User: The target is an NTF2 domain-containing protein from Pneumocystis, possibly just one domain of it.

Target sequence: MSEYRNLIDVISKGAESFINIFFKCMDNNRDILHQFYRPFSTIVWNGNAFVGLSYAEFVKRLPNSHHEVQSFDCHPIISSMNQDGTCTIILVVSGSVQYGNESQLRGFSIWKDQELII

Starting nanobody, numbered sequentially along the chain: QVQLQESGGGLVQPGGSLRLSCAASGRTSNIALGSWFRQAPGKEREFVATANLVYGRTFYADSVQGRFTVSRDNAKNTVYLQMNSLKPEDTAVYYCAIRKGIGLFLSDYYWGQGTQVTVSS

The predicted pose of the binder on its target:
Amino acid sequence: MSEYRNLIDVISKGAESFINIFFKCMDNNRDILHQFYRPFSTIVWNGNAFVGLSYAEFVKRLPNSHHEVQSFDCHPIISSMNQDGTCTIILVVSGSVQYGNESQLRGFSIWKDQELII
Amino acid sequence: QVQLQESGGGLVQPGGSLRLSCAASGRTSNIALGSWFRQAPGKEREFVATANLVYGRTFYADSVQGRFTVSRDNAKNTVYLQMNSLKPEDTAVYYCAIRKGIGLFLSDYYWGQGTQVTVSS
């Protein structure tokens, strides 16, 4: 119980840090987003599924953005570690985004698997 | 952006030892994992060992547990693989691989070019 709670605390802090970096890159420097994806990584952006680097390439075609994260959830897969001792988590993020010079905010949601060092 | 060079491979008799080195150059900041993989002819590349450079943990494939030790030299951006009690089954090209850290999250692997290890009598 306490080992699992300690893991959850580490993962939550790590996920928060990753989310901040990820959306700063999304808003300010999309060219480096490929570093967040492996060839078989998955992401669901607003219900649209992407595999590998295709999401990073897709995002380059979107208007300039400003994201505000309103909530996130993360869930580790405790039953197995990856062979290199990392842990894969499921990350779900939602909030609002402003595109270009639009005054109106849009909702967004992203579902992503992510490997985490522990 | 980061370049890896393995060294220390060669021909050795069964029961012998070798020490592989992996020197990182270029943009070496934020390296979080140092790993070794190997590929025998006609087989898929397989995991051998990982050093977690953030928390200091090590992980090994079952086939090498107790015989191989992965370590690092913090000052030199170098990861080592000490291979003891070598068997013919350990014959392969050994690849160094690293992952950089973004907070607690990891990049994809950056790969070295490989070094040949041959164990035969």

Expert: Every structure and every effect on binding described here comes from computation, not from measurement.

User: The first mutant has V to I at position 54 and R to L at 57, both in CDR2, plus L to G at 104 in CDR3. What happens?

Expert: V54 grazes target I117, and R57 hydrogen-bonds to the target's I118 backbone. L104 rests against target G14 and pairs backbone to backbone with I117. The mutant ranks lower, so the starting design remains the template, the best so far on which each mutant is built. No reliable complex emerges. Losing the arginine's bond or making CDR3 floppier with glycine could each contribute.

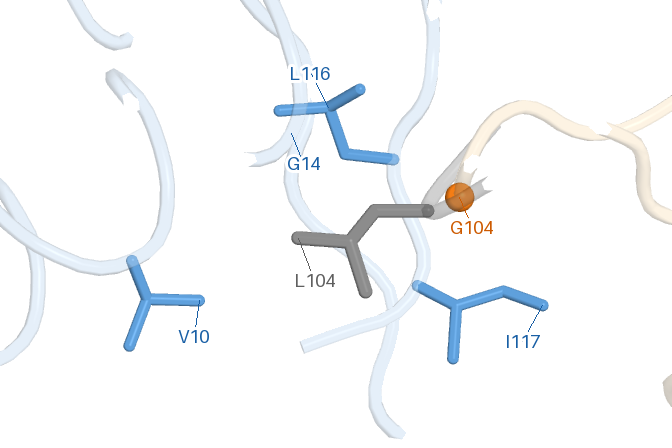
L to G at position 104 near target G14 and I117, with the old side chain gray, the new one orange and target residues blue. The close-ups each come from a single predicted structure, whose polar contacts are dashed; the text counts only contacts that most of the models share.

User: What about F to Y at position 59 alone?

Expert: F59, in CDR2, lies against target M81, D84 and G85. The edit is predicted to be tolerated, ranking about level, and the template stays. Tyrosine keeps D84 and G85 but leaves M81, and binder N52 loses its bond to the target's I118 backbone. Either ring seems to suit this loop.

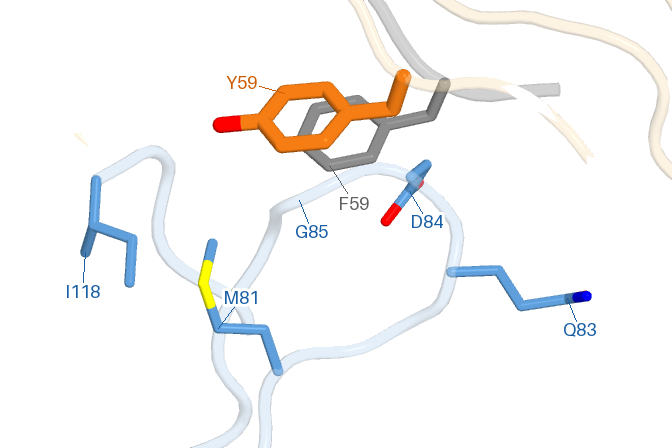
F to Y at position 59, with target M81, D84 and G85.

User: And V to L at position 54, R to Q at 99 and L to R at 104?

Expert: V54 and L104 flank target I117, while R99 in CDR3 forms a salt bridge with target E115 but sits near the like-charged R38. This is a poorer predicted binder, with no dependable placement. Glutamine cannot keep the salt bridge, and arginine brings charge to a largely nonpolar spot, though neither effect is isolated.

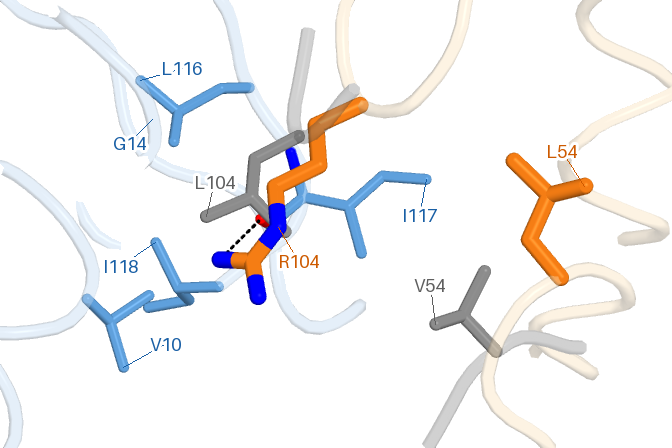
L to R at position 104 and V to L at 54, near target G14, I117 and I118.

User: Next is Y to R at position 55, F to Y at 59 and S to T at 107.

Expert: Y55 leans on target I117 and I118, F59 covers the target's D84 loop, and S107 just reaches target Q35. Predicted affinity rises, and all three edits enter the template. R55 hydrogen-bonds to the target's I118 backbone, while N52 loses its own bond there. Y59 covers target Q83 to G85, T107 settles against Q35, and binder L106 gains a backbone pairing with target E115. Since Y59 alone is neutral, the gain probably involves the other edits.

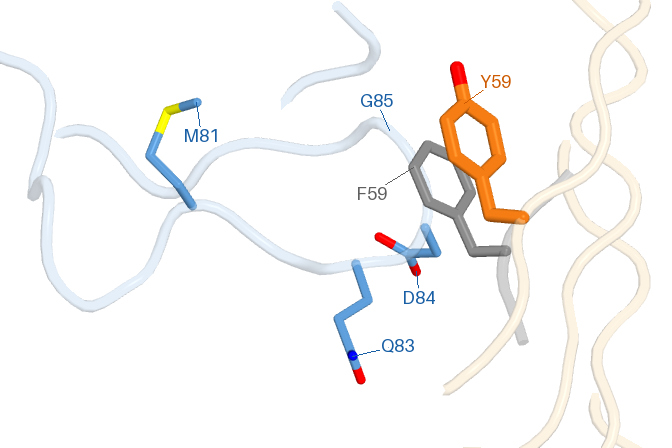
F to Y at position 59, beside target M81, Q83, D84 and G85.

User: How about A to I at position 32, F to W at 105 and L to F at 106?

Expert: A32, in CDR1, brushes target I117. F105 nestles among target F18, I21, F36 and Q114. L106 touches target T86, E115 and I117, and its backbone bonds to Q114 and E115. The mutant ranks far lower and yields no trustworthy complex. Every edit adds bulk, so crowding is a plausible cause.

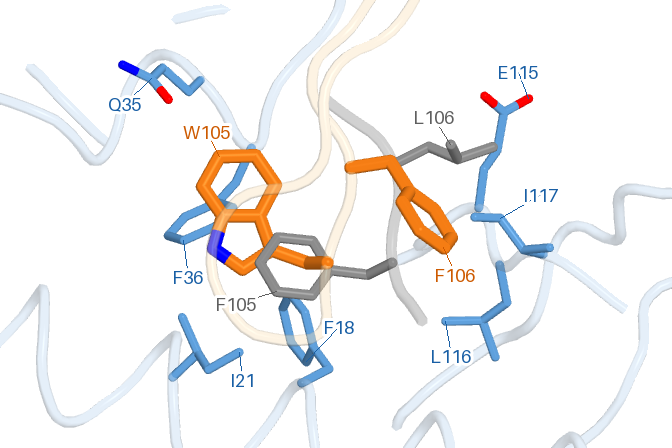
F to W at position 105 and L to F at 106, overlaid on the earlier pose near target F18, F36 and E115.

User: What do N to G at position 30, L to H at 104 and L to I at 106 do?

Expert: N30 has no lasting contact, while L104 and L106 pair their backbones with target I117 and E115. The result is a better predicted binder and becomes the template. The nanobody repositions with both pairings intact. H104 adds a hydrogen bond to the target's I117 backbone and touches L7, while G30 stays off the target. Binder T50 gains a hydrogen bond to target D84, and R99 adds a salt bridge to D84 while escaping R38. This richer polar network may explain the gain, but no single edit can claim it.

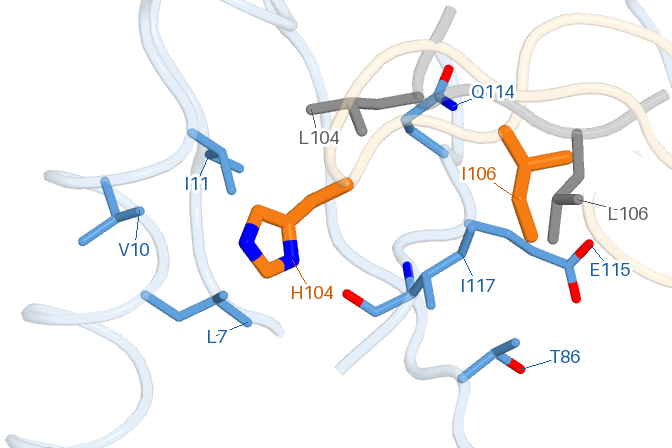
L to I at position 106 and L to H at 104, with target L7, Q114, E115 and I117.

User: Does T to S at position 50 matter?

Expert: T50, in CDR2, both presses against target D84 and hydrogen-bonds to it. Predicted affinity falls. Serine still touches D84 but loses the bond, and binder Y109 and Y110 lose contacts along target Q35 to Y37. Threonine's methyl group may hold the hydroxyl in a useful orientation.

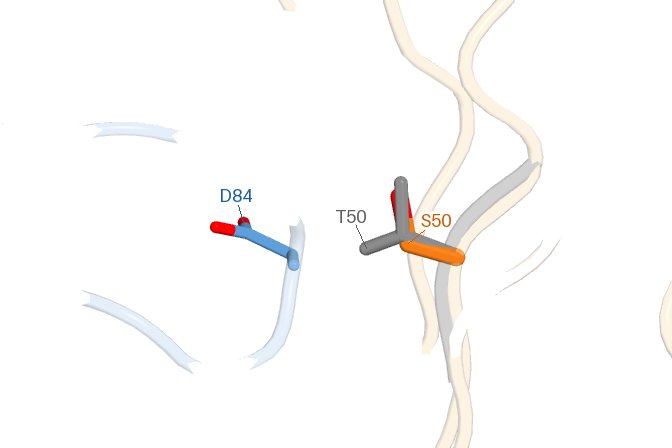
T to S at position 50 beside target D84, with the old binder overlaid on the new pose.

User: Now V to I at position 54, Y to F at 59 and I to P at 106.

Expert: V54 contacts target I117, Y59 spans target Q83 to G85, and I106 bonds through its backbone to target Q114 and E115. This mutant ranks lower. The binder moves, I54 only skims I117, and F59 retains just G85. P106 touches the target strand but makes neither backbone bond. Proline has no amide hydrogen to donate, which makes it a likely contributor.

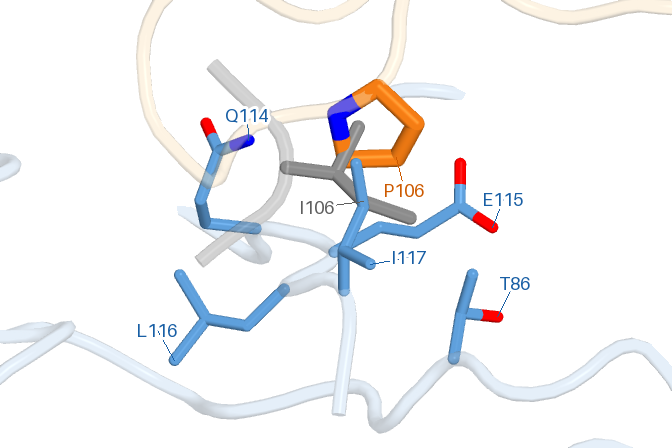
I to P at position 106, along target Q114 to I117.

User: What about T to I at position 107 by itself?

Expert: In the current template, T107 sits against target F18. The edit is predicted to be severely damaging. Isoleucine meets target F36 instead. That swap hardly explains so large a drop, though the site may need a small or hydroxyl-bearing side chain.

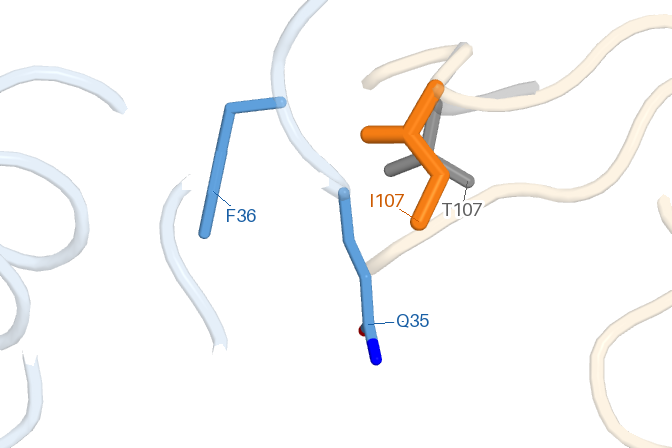
T to I at position 107 near target Q35 and F36, with the old binder overlaid on the new pose.

User: And F to R at position 105?

Expert: F105 now lies between a target helix, at G14, A15 and F18, and the strand carrying Q114 and L116. Predicted affinity falls sharply, and no credible binding arrangement remains. Arginine would put a charge into a mostly hydrophobic pocket, where it is probably costly to bury.

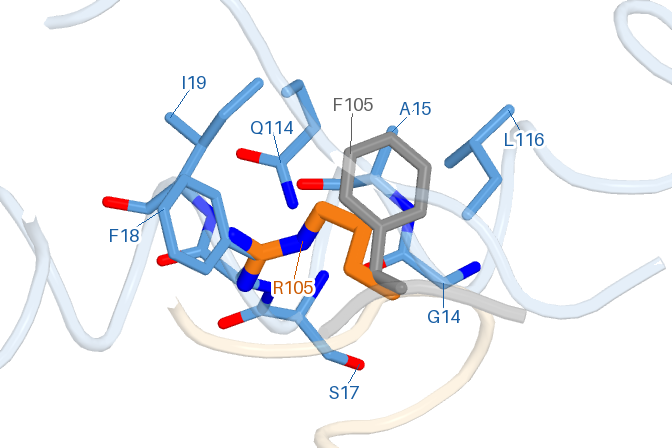
F to R at position 105, overlaid on the earlier pose among target G14, A15, F18 and L116.

User: Then Y to N at position 59, I to W at 102 and Y to F at 109?

Expert: Y59 covers the target's D84 loop, and I102 glances off target S17 and I21. Y109 lies along target F36, Y37 and R38, hydrogen-bonds to E115, and pairs its backbone with Q35. The mutant is a much poorer predicted binder. N59 bonds to the target's Q83 backbone, and W102 reaches target I21, I32 and Q35, but F109 keeps only R38. The T50 bond to target D84 goes too. The new contacts apparently cannot offset the losses, which may stem partly from removing Y109's hydroxyl.

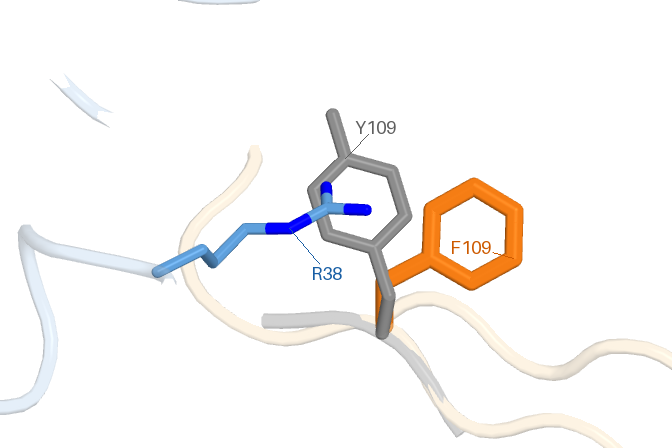
Y to F at position 109 near target R38, with the old binder overlaid on the new pose.

User: What comes of S to R at position 35, D to N at 108 and Y to L at 109?

Expert: Binder S35 has only slight contact with target D84, D108 rests on target F36, and Y109 links target Q35 to E115. The combination ranks far lower. Binder R35 forms salt bridges with target D84 and E115, but R99 loses its bridge to D84. N108 scarcely meets target Q35, and L109 holds only R38. The new arginine may simply compete with R99 while the tyrosine's contacts go unreplaced.

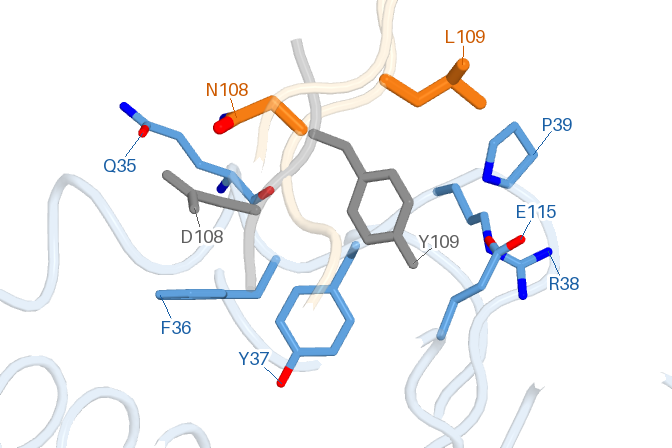
Y to L at position 109 and D to N at 108, with target Q35, F36, R38 and E115.

User: How do I to S at position 106, D to P at 108 and Y to G at 109 fare?

Expert: I106 lies on target E115 and I117, D108 on target F36, and Y109 along target Q35 to R38. Together the edits are predicted to be very damaging. The binder settles differently. S106 keeps the backbone bonds and adds a bond to target E115, and P108 touches target F36 to R38, but G109 makes almost no contact. Losing the tyrosine is again a likely factor.

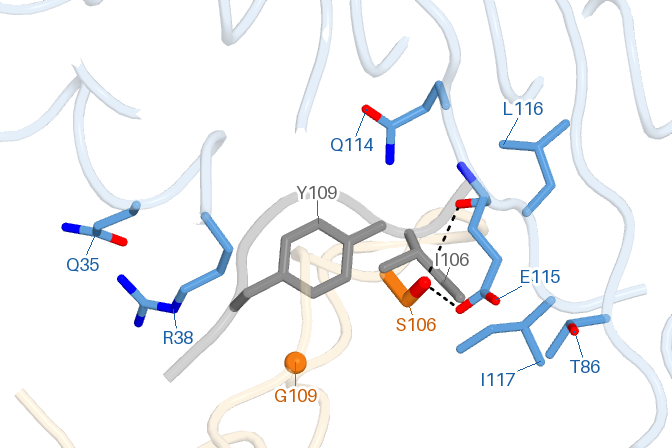
I to S at position 106 and Y to G at 109, near target R38, E115 and I117.

User: Consider Y to L at position 59, R to Q at 99 and T to M at 107.

Expert: Y59 covers target Q83 to G85, R99 bridges target D84 and E115, and T107 touches target F18. Predicted affinity falls steeply, with no convincing complex to inspect. The mutant gives up a ring and a charge and enlarges position 107, so several causes are plausible.

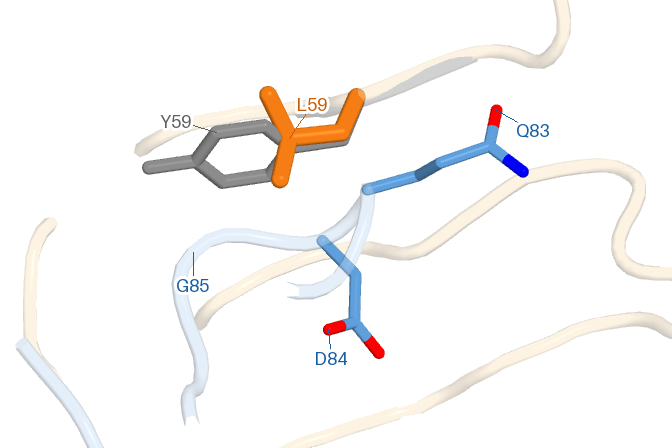
Y to L at position 59, overlaid on the earlier pose beside target Q83, D84 and G85.

User: What does Y to D at position 109 do alone?

Expert: Y109 runs along target Q35 to R38 and bonds to E115. The mutant ranks lower. Aspartate forms a salt bridge with target R38 but loses the tyrosine's other contacts. Binder T50 and H104 each lose a hydrogen bond, though R55 and R99 gain one. An ion pair seems a poor trade for a residue that helps seat the whole binder.

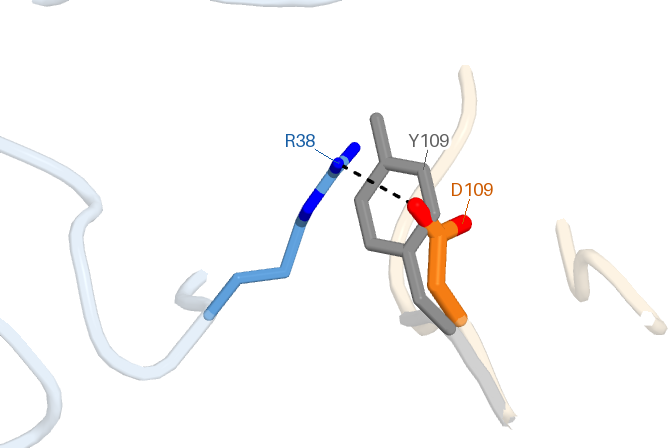
Y to D at position 109 near target R38, with the old binder overlaid on the new pose.

User: And Y to F at position 59, Y to A at 109 and Y to D at 110?

Expert: These tyrosines contact the target at the D84 loop, the Q35 to R38 stretch and Q35, respectively. This is a far poorer predicted binder. It sits differently, and F59 keeps its contacts while A109 and D110 hold none steadily. Binder I106 also loses its bond to target Q114. The CDR3 edits look likelier causes, since F and Y at 59 rank alike in isolation.

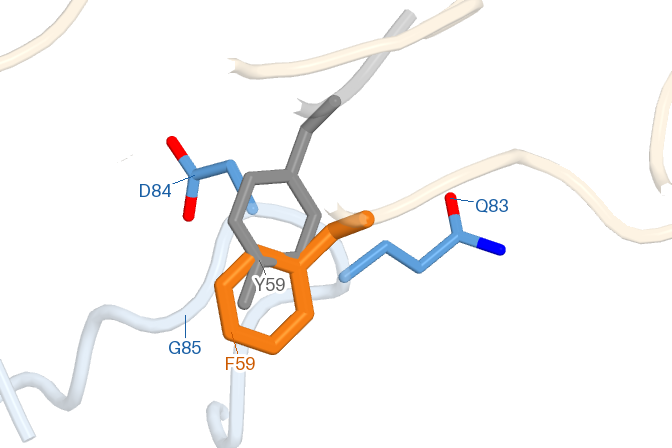
Y to F at position 59, with target Q83, D84 and G85.

User: What about T to Y at position 50?

Expert: T50 sits directly against target D84 and hydrogen-bonds to it. The edit is predicted to be highly damaging, and the binder finds no well-defined placement. Tyrosine has a hydroxyl too, but its ring probably cannot fit so close to the target loop.

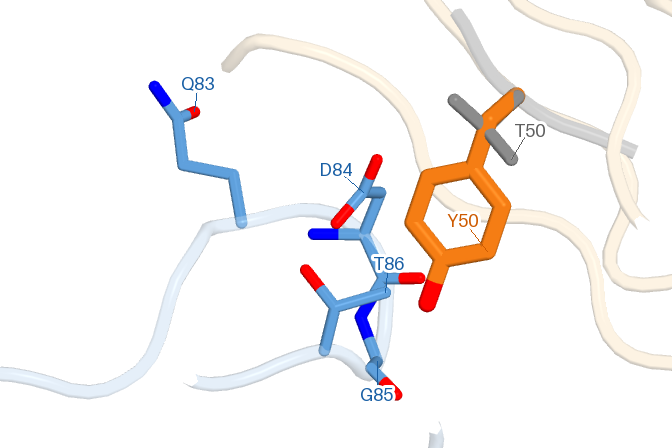
T to Y at position 50, overlaid on the earlier pose near target Q83 to T86.

User: And G to D at position 56?

Expert: G56, in CDR2, makes no consistent contact with the target. Predicted affinity rises, and this mutant becomes the template. D56 stays off the target as well, so its contacts do not explain the gain. An effect on loop shape or charge is possible.

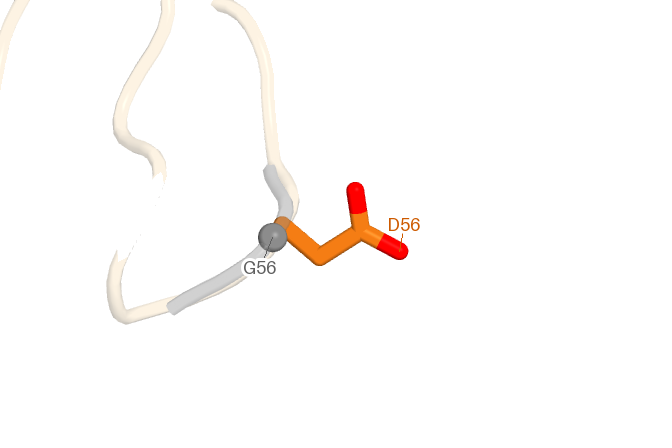
G to D at position 56, with no target residue close enough to be drawn.

User: Which design is best overall, and what does this target want?

Expert: The best is that latest template: QVQLQESGGGLVQPGGSLRLSCAASGRTSGIALGSWFRQAPGKEREFVATANLVRDRTYYADSVQGRFTVSRDNAKNTVYLQMNSLKPEDTAVYYCAIRKGIGHFITDYYWGQGTQVTVSS

It carries G30, R55, D56, Y59, H104, I106 and T107. It ranks far higher than the start, and its predicted interface is moderately confident.

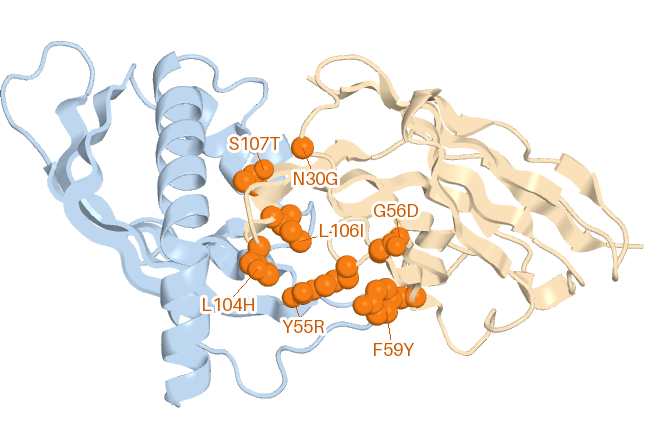
The whole final complex, target pale blue and binder pale orange, with side chains that differ from the start as orange spheres.

The predictions favor a CDR3 that pairs with the target strand from Q114 to I117 through the backbones of H104 and I106. Between them, F105 fills the hydrophobic pocket lined by target I11, A15, F18, L91 and L116. They favor a small residue such as threonine at 107, and tyrosine at 109 to join target Q35 to R38 with E115. At target D84, they favor threonine at 50 as a hydrogen-bond partner, an aromatic ring at 59, and arginine at 99, which also reaches E115. Binder R55 bonds to target I118, though its own contribution is never isolated.

The predictions argue against arginine at 105, isoleucine at 107, serine or tyrosine at 50, and every replacement tried for Y109. On evidence from combined edits only, they also disfavor proline at 106, extra bulk at 105 and 106, and removing the charge at 99.